Mutations in a minibinder against a DUF2249 domain-containing protein

The target is a DUF2249 domain-containing protein from unclassified Gammaproteobacteria, or possibly one domain of it.

Target sequence: MRAKEITLDACDLEPPEPYELATAALKNLQPGEYVRLLIPRQPRILYPWLAEHSFMATTRRINDELFEIFIWAGHDTDTGSEINHMLK

Starting binder sequence: NEIVDLYFEILDKNEELREEFKKMAKRLKEKGYLDNPGIIAYAFQDIKDKVFGIIAEKLGIKEVKDGLDLFFLLEPEIKKEFQKKMKEKILQ

Co-folded model of the target and the binder:
Amino acid sequence: MRAKEITLDACDLEPPEPYELATAALKNLQPGEYVRLLIPRQPRILYPWLAEHSFMATTRRINDELFEIFIWAGHDTDTGSEINHMLK
Amino acid sequence: NEIVDLYFEILDKNEELREEFKKMAKRLKEKGYLDNPGIIAYAFQDIKDKVFGIIAEKLGIKEVKDGLDLFFLLEPEIKKEFQKKMKEKILQ
């Protein structure tokens, strides 16, 4: 995998810190990078912000208390293809 | 709007939710987050789920999974009214 992962572990953070952490990292996202967000509950308020800023996301539920959200720039199709292949 | 007015009535009458709201509002003011609508919206996600859940029960709305479902189904103009009143409440 050539894309570089930026891992954000928000499992011990209190609101609104997970949102602040994710949006800050995404504003600085470079070509070939993606965010992997680990969070105990699905951040439903984050998804409209992602769409508004043209980010793509794929969410995996690991268990009842852990979600994995992969986020990349929508125009970075090479990174998106690598993520989709990895998650097959 | 009647749903928006009911939200704040319920919030004001429930001591636990009112104190949770005040605590988060104080945190947002101290951290300087009041110019970021997304941070505000995320900060109050749990309180919204609880209060809109109560509204769904009171009004007999059965097509929603939880309070956040009801919030997301609101017309855009009603959401704007809610956001405005939310910010006014935070600044009180």

All structures and binding effects described here are computed, and none has been measured.

Trial 1 makes p.Gly38Glu in helix 3 of the binder, where the glycine only grazes target Tyr19 and Ile45. The mutation is predicted to weaken binding, so the starting design remains the baseline. Glu38 lies against target Tyr19 and hydrogen bonds to it, but it also comes close to target Glu52. Repulsion between the two carboxylates may outweigh the new contacts.

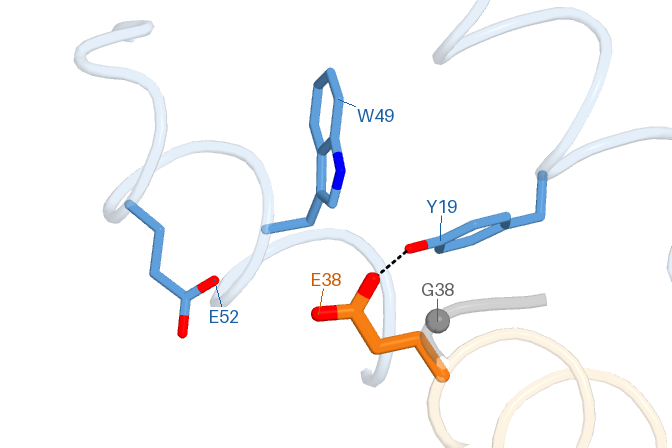
The p.Gly38Glu site, with the old residue in gray, the new side chain in orange, and target Tyr19, Trp49 and Glu52 in blue. The close-ups each come from a single predicted structure, whose polar contacts are dashed; the description keeps to bonds found in a majority of the models.

Trial 2 combines p.Gly38Lys, p.Tyr42Phe and p.Asp69Trp. Binder Tyr42, a turn along from Gly38, nestles among target Pro15, Pro16, Pro18, Tyr19, Pro43 and Ile45, while Asp69 in binder helix 4 forms a salt bridge with target Arg44. The variant is expected to be a much weaker binder. It cannot be placed reliably on the target, so its contacts are unknown. Losing the charge pair, losing the tyrosine hydroxyl and crowding position 38 could each contribute.

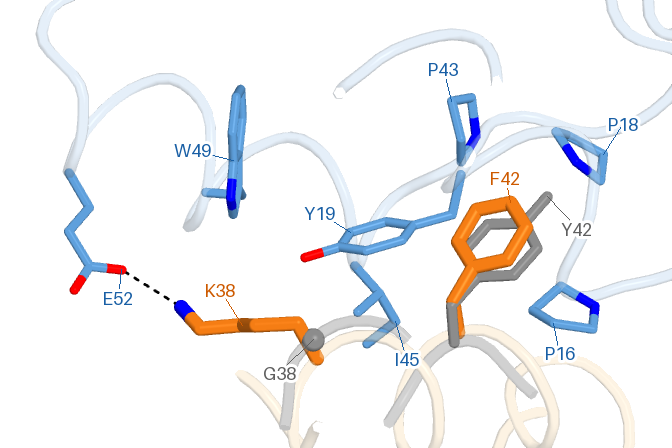
Mutations p.Tyr42Phe and p.Gly38Lys, with target Pro16, Pro18, Tyr19, Pro43, Ile45, Trp49 and Glu52.

Trial 3 changes the same two helix 3 positions with p.Gly38Gln and p.Tyr42Leu, and adds p.Leu68Phe in helix 4, where the leucine rests against target Arg44. Together they are predicted to impair binding severely, and no dependable complex emerges. Leucine probably cannot match the broad face that an aromatic ring offers to prolines, though its effect is not separated from the other two.

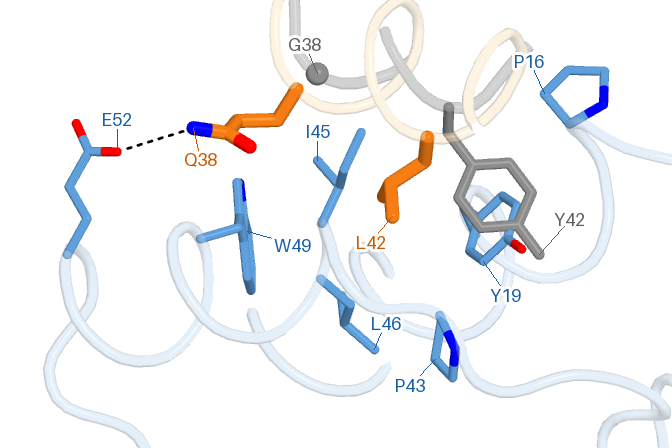
Mutations p.Tyr42Leu and p.Gly38Gln among target residues including Pro16, Tyr19, Pro43 and Ile45.

Trial 4 brings together p.Arg27His, p.Gly38Val and p.Leu68Phe. Arg27, in binder helix 2, pairs with target Glu17, and the other two sites face target Tyr19 and Arg44, respectively. Predicted binding is far weaker, with no well-defined bound arrangement. Histidine is shorter than arginine and mostly neutral, so it would probably give up the salt bridge, and the two larger hydrophobic residues may fit poorly.

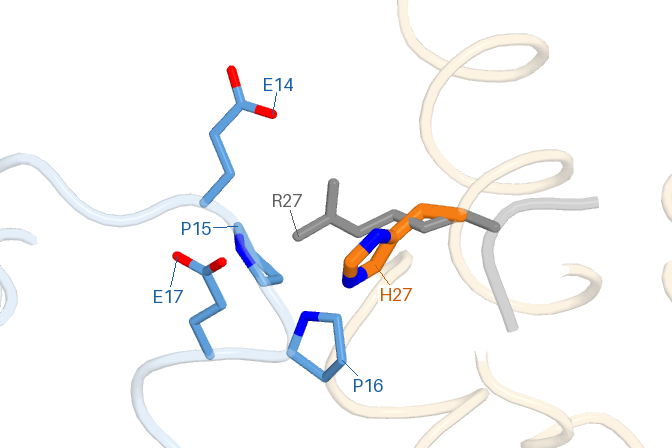
The p.Arg27His site beside target Glu14, Pro15, Pro16 and Glu17.

Trial 5 tests p.Leu28Trp alone, at a helix 2 leucine that sits against target Pro16. This is predicted to weaken binding greatly. The binder's position on the target becomes uncertain, and a reasonable guess is that the indole does not fit a space suited to leucine.

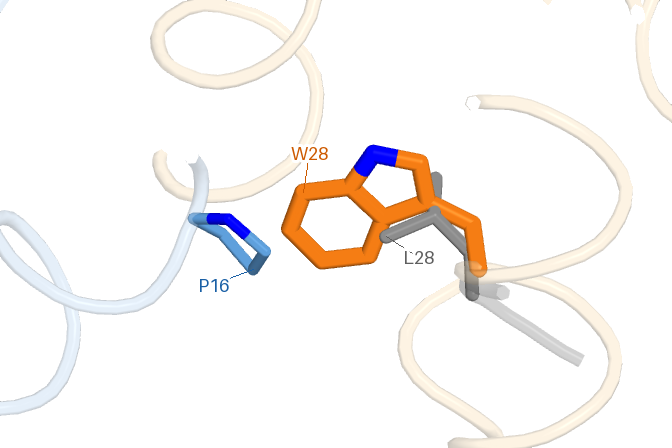
The p.Leu28Trp site and target Pro16.

Trial 6 makes p.Leu28Pro, p.Asp46Gln and p.Asp69Glu. In the baseline, Leu28 meets target Pro16, Asp46 in helix 3 just reaches target Arg41, and Asp69 pairs with target Arg44. The result is expected to be a far weaker binder, and no trustworthy placement is found. Proline within helix 2 is a natural suspect because it removes a backbone hydrogen bond, but the changes at the two aspartates may also matter.

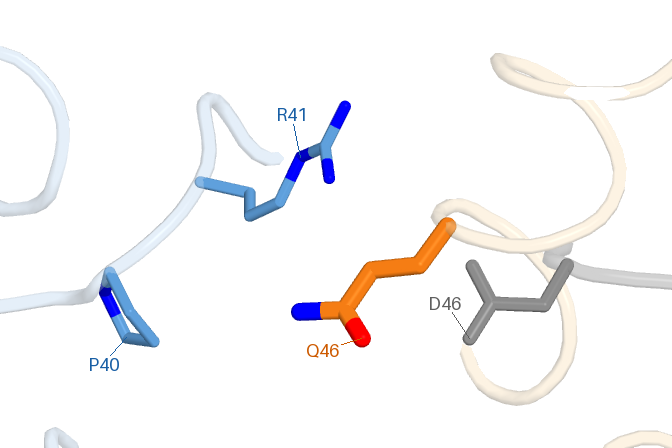
The p.Asp46Gln site with target Pro40 and Arg41.

Trial 7 introduces p.Leu68Asn, replacing the helix 4 leucine that lies along target Arg44. The mutation is predicted to impair binding sharply, leaving the bound geometry unresolved. Arginine offers methylene groups and a flat guanidinium face for packing, and a small polar amide probably covers these less well than leucine does.

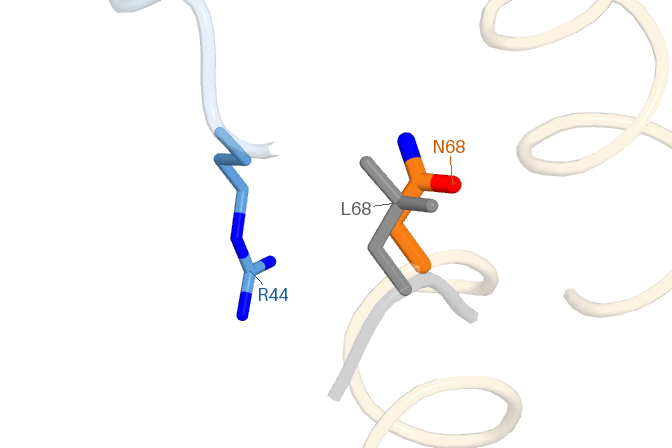
The p.Leu68Asn site and target Arg44.

Trial 8 combines p.Met24Ser, p.Tyr33Leu and p.Ala43Val. Met24 in binder helix 2 contacts target Pro15. Tyr33, in the following loop, leans on target Pro16 and Glu20 and hydrogen bonds to the latter, while Ala43 in helix 3 brushes both of those prolines. A large loss of binding is predicted, with no reliable model of the complex. The first two mutations could uncover the target prolines, and the valine could crowd them.

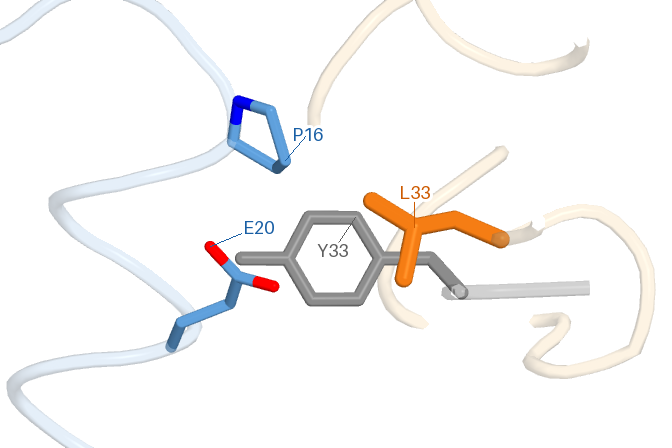
The p.Tyr33Leu site with target Pro16 and Glu20.

Trial 9 makes p.Gly38Ser, p.Tyr42Met and p.Phe72Ala. Besides the glycine near target Tyr19 and the tyrosine among the target prolines, this alters a helix 4 ring that covers target Arg44 and Ile45. The variant is expected to be a much weaker binder and has no convincing docked position. Removing two aromatic rings at once probably strips away much of the packing surface.

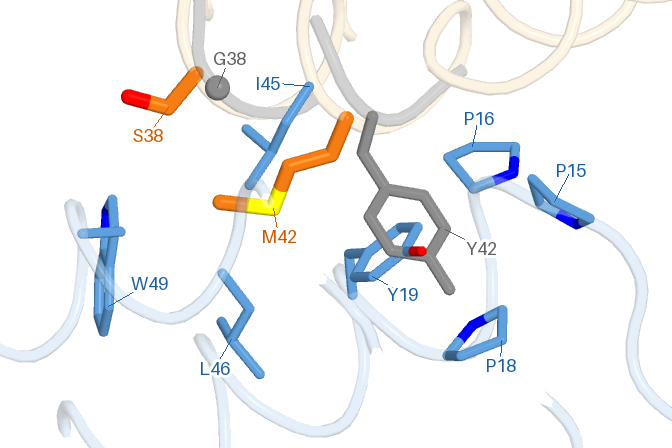
Mutations p.Tyr42Met and p.Gly38Ser, with target residues including Pro15, Pro16, Pro18, Tyr19 and Ile45.

Trial 10 joins p.Tyr33Arg, p.Gly38Lys and p.Leu68Tyr, at positions that respectively hydrogen bond to target Glu20, skim target Tyr19 and flank target Arg44. The set is predicted to weaken binding markedly. Although the new positive charges might in principle pair with target Glu20 and Glu52, there is no dependable structure to show this. Disrupted packing may cost more than any such attraction returns.

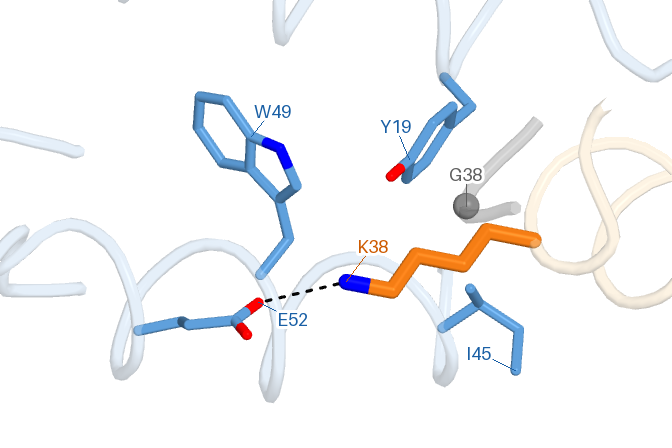
The p.Gly38Lys site with target Tyr19, Ile45, Trp49 and Glu52.

Trial 11 makes p.Tyr33Phe, p.Gln45Met and p.Phe72Tyr. Binder Tyr33 hydrogen bonds to target Glu20, binder Gln45 in helix 3 touches target Ile45 and hydrogen bonds to its backbone, and binder Phe72 lies over target Arg44 and Ile45. These mutations are predicted to impair binding heavily, and the mode of binding is unclear. Since sizes change little, polar groups are the likelier explanation: two hydrogen-bonding groups disappear, and a hydroxyl is added at a packed site.

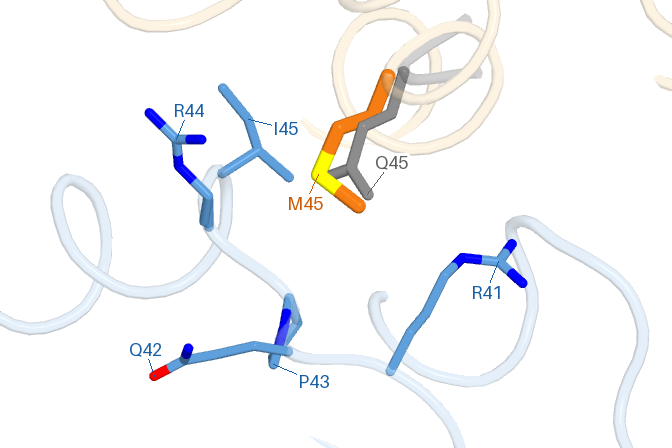
The p.Gln45Met site along target Arg41, Gln42, Pro43, Arg44 and Ile45.

Trial 12 tests p.Asp66Asn in the loop before binder helix 4, where the aspartate forms a salt bridge with target Arg44. Predicted binding is essentially unchanged, and the mutation is not carried forward. Asn66 keeps only a glancing contact with the arginine, while binder Ala41 settles against target Ile45. This salt bridge appears dispensable, perhaps because binder Asp69 also pairs with the arginine, or because the added packing compensates.

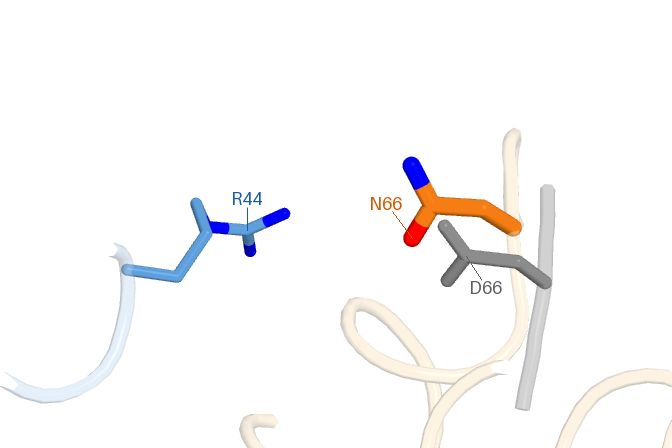
The p.Asp66Asn site and target Arg44.

Trial 13 combines p.Arg27Lys, p.Ala41Leu and p.Ile47Thr. Binder Arg27 pairs with target Glu17, and in helix 3, Ala41 scarcely reaches target Ile45 while Ile47 has no lasting target contact. The combination is predicted to strengthen binding, and all three mutations enter the baseline. Lys27 forms a salt bridge with target Glu14 and a hydrogen bond to the backbone of target Pro15, and Leu41 now sits against target Ile45. Both the added hydrophobic contact and the rearranged polar contacts are plausible sources of the gain, but no single mutation can be credited.

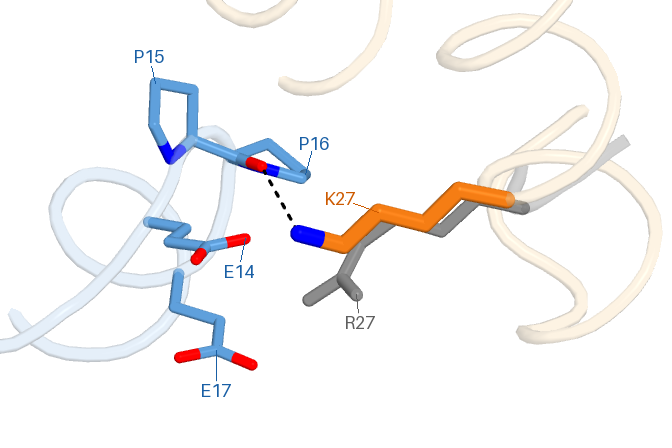
The p.Arg27Lys site beside target Glu14, Pro15, Pro16 and Glu17.

Trial 14 adds p.Ala43Glu to this baseline, at the helix 3 alanine that lightly touches target Pro15 and Pro16. The variant is expected to be a far weaker binder, and it cannot be positioned with confidence. Glutamate probably brings too much bulk and charge to a tight spot beside the prolines, which are themselves flanked by the acidic target Glu14 and Glu17.

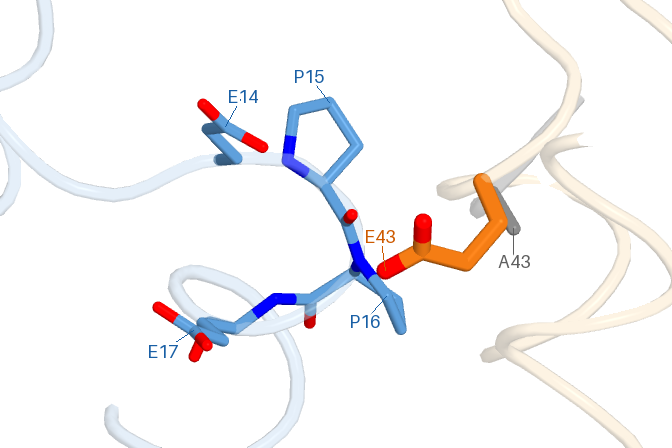
The p.Ala43Glu variant superimposed on the earlier design's pose, with target Glu14, Pro15, Pro16 and Glu17.

Trial 15 makes p.Ile39Leu, p.Gln45Met and p.Asp66Ser. Ile39 in binder helix 3 contacts target Pro16, Tyr19 and Glu20. Binder Gln45 now hydrogen bonds to the backbone of target Gln42, Arg44 and Ile45, and binder Asp66 pairs with that arginine. The mutations are predicted to weaken binding greatly, and no credible complex results. Methionine cannot reproduce the amide's hydrogen bonds, which makes it a likely contributor, although here, as in trial 11, it comes with other changes.

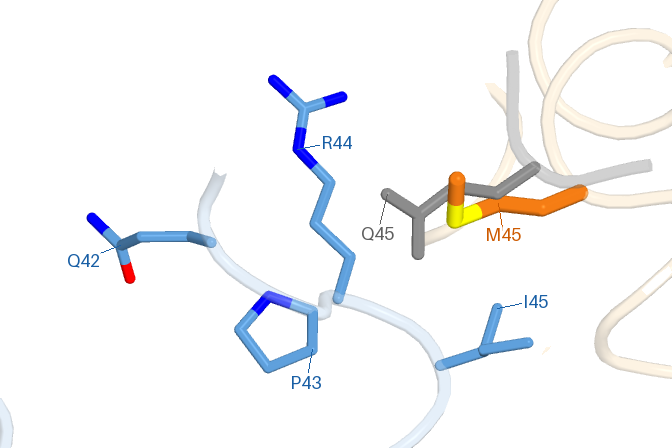
The p.Gln45Met site with target Gln42, Pro43, Arg44 and Ile45.

Trial 16 brings together p.Lys27Met, p.Leu28Tyr and p.Asn36Leu. Binder Lys27 engages target Glu14 and the backbone of target Pro15, binder Leu28 rests on target Pro16, and Asn36 in the binder loop grazes target Tyr19. Binding is predicted to be severely impaired, with the new contacts undetermined. Loss of the lysine's amino group and another bulky ring at position 28 are both possible causes.

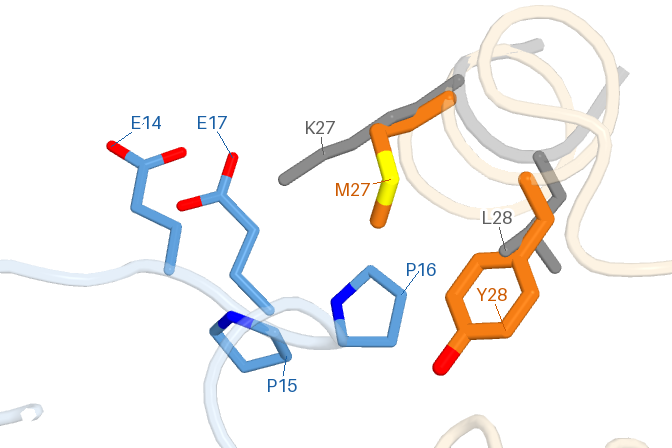
Mutations p.Lys27Met and p.Leu28Tyr overlaid on the earlier design's pose, with target Glu14, Pro15, Pro16 and Glu17.

Trial 17 tests p.Leu28Met alone, at the same contact with target Pro16. It is expected to give a much weaker binder. Met28 hardly reaches the proline, binder Lys27 loses its salt bridge to target Glu14, and binder Gln45 no longer rests against target Pro43. Leucine's branched shape may help seat the whole binder, in a way that neither flexible methionine nor bulky tryptophan can.

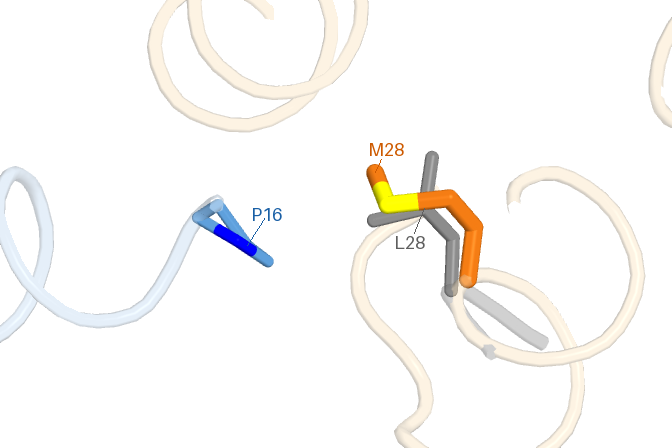
The p.Leu28Met site and target Pro16.

Trial 18 makes p.Lys48Ile in helix 3, where the lysine has only marginal contact with target Ile45. The mutation is predicted to improve binding and joins the baseline. Ile48 makes no persistent contact with the target, so its contacts do not explain the gain. An indirect effect on the helix is possible.

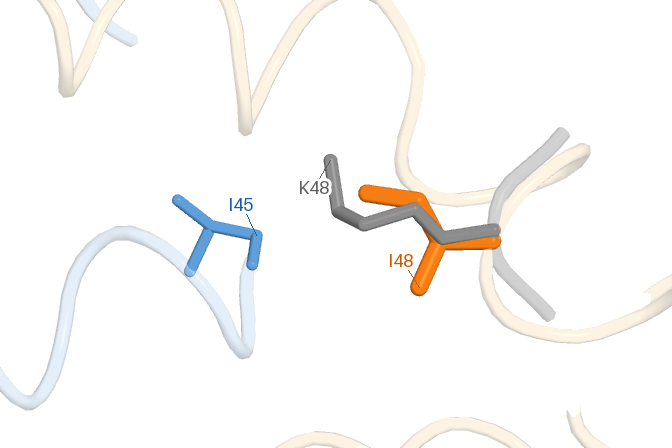
The p.Lys48Ile site and target Ile45.

Trial 19 combines p.Lys27Arg, p.Phe44Gln and p.Lys80Glu. In the current baseline, Lys27 hydrogen bonds to the backbone of target Pro15, lies against target Pro16 and pairs with target Glu17. Binder Phe44 in helix 3 and Lys80 in helix 5 have no consistent target contact. The set is predicted to weaken binding substantially and is not kept. Arg27 forms a salt bridge with target Glu14 but lacks the backbone hydrogen bond, and binder Leu28 loses its packing against target Pro16. This echoes trial 17, though the other two mutations could also act through the binder's fold or charge.

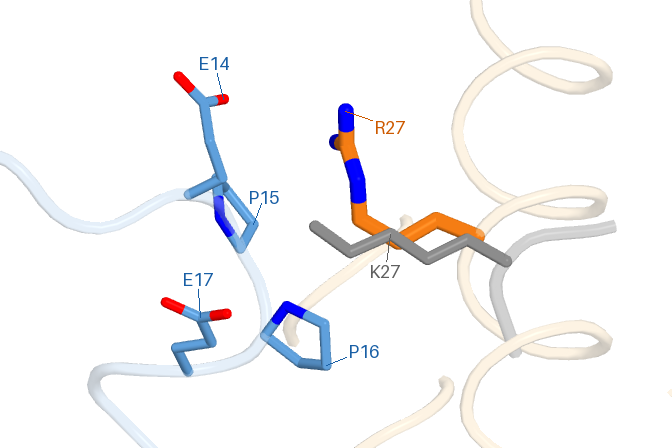
The p.Lys27Arg site beside target Glu14, Pro15, Pro16 and Glu17.

The best design overall is the one from trial 18, carrying p.Arg27Lys, p.Ala41Leu, p.Ile47Thr and p.Lys48Ile. It is expected to be a much stronger binder than the starting design, and its interface is modelled with confidence.

Final binder sequence: NEIVDLYFEILDKNEELREEFKKMAKKLKEKGYLDNPGIILYAFQDTIDKVFGIIAEKLGIKEVKDGLDLFFLLEPEIKKEFQKKMKEKILQ

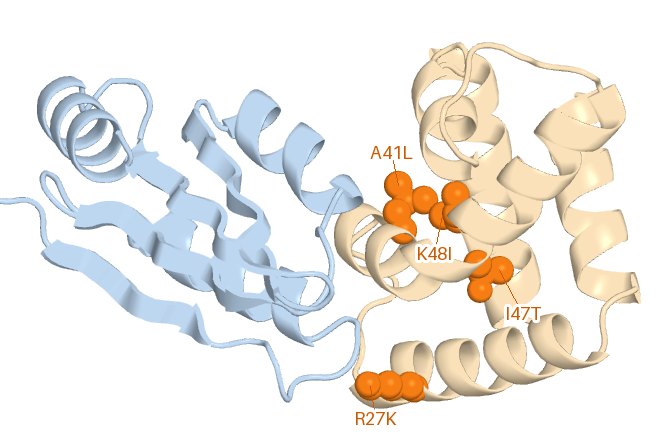
The whole final complex, with the target in pale blue, the binder in pale orange and the side chains that differ from the start as orange spheres.

The predictions favor a binder that fits closely around two stretches of the target. The first is the acidic, proline-rich run from Glu14 to Glu20, covered by binder Met24, Leu28, Tyr33 and Ile39. Position 28 prefers leucine in particular, and the tyrosine at 33 supplies both a ring and a hydrogen bond to target Glu20. Lysine at 27, adopted alongside other mutations, reaches both the target backbone and a nearby glutamate. Binder Tyr42 spans the two stretches, and every variant that replaces it, always with other changes, is predicted to bind far more weakly.

Along the second stretch, target Arg41 to Pro48, the favored binder has an amide at Gln45 for backbone hydrogen bonds, and hydrophobic Leu41 and Phe72 against target Ile45, with the phenylalanine also reaching target Pro48. Binder Asp46 pairs with target Arg41. Target Arg44 is met by binder Leu68 and Phe72 for packing and by Asp66 and Asp69 for charge, and single mutations suggest that the leucine matters much more than the charge at 66. Isoleucine is favored over lysine at binder position 48, for reasons that remain unclear.

The predictions argue against glutamate at binder positions 38 and 43, near the target's own acids, against methionine or tryptophan at 28, and against a small polar residue at 68. On the less direct evidence of combined mutations, they also favor leaving Gly38 as glycine and keeping the hydrogen-bonding groups of binder Tyr33 and Gln45.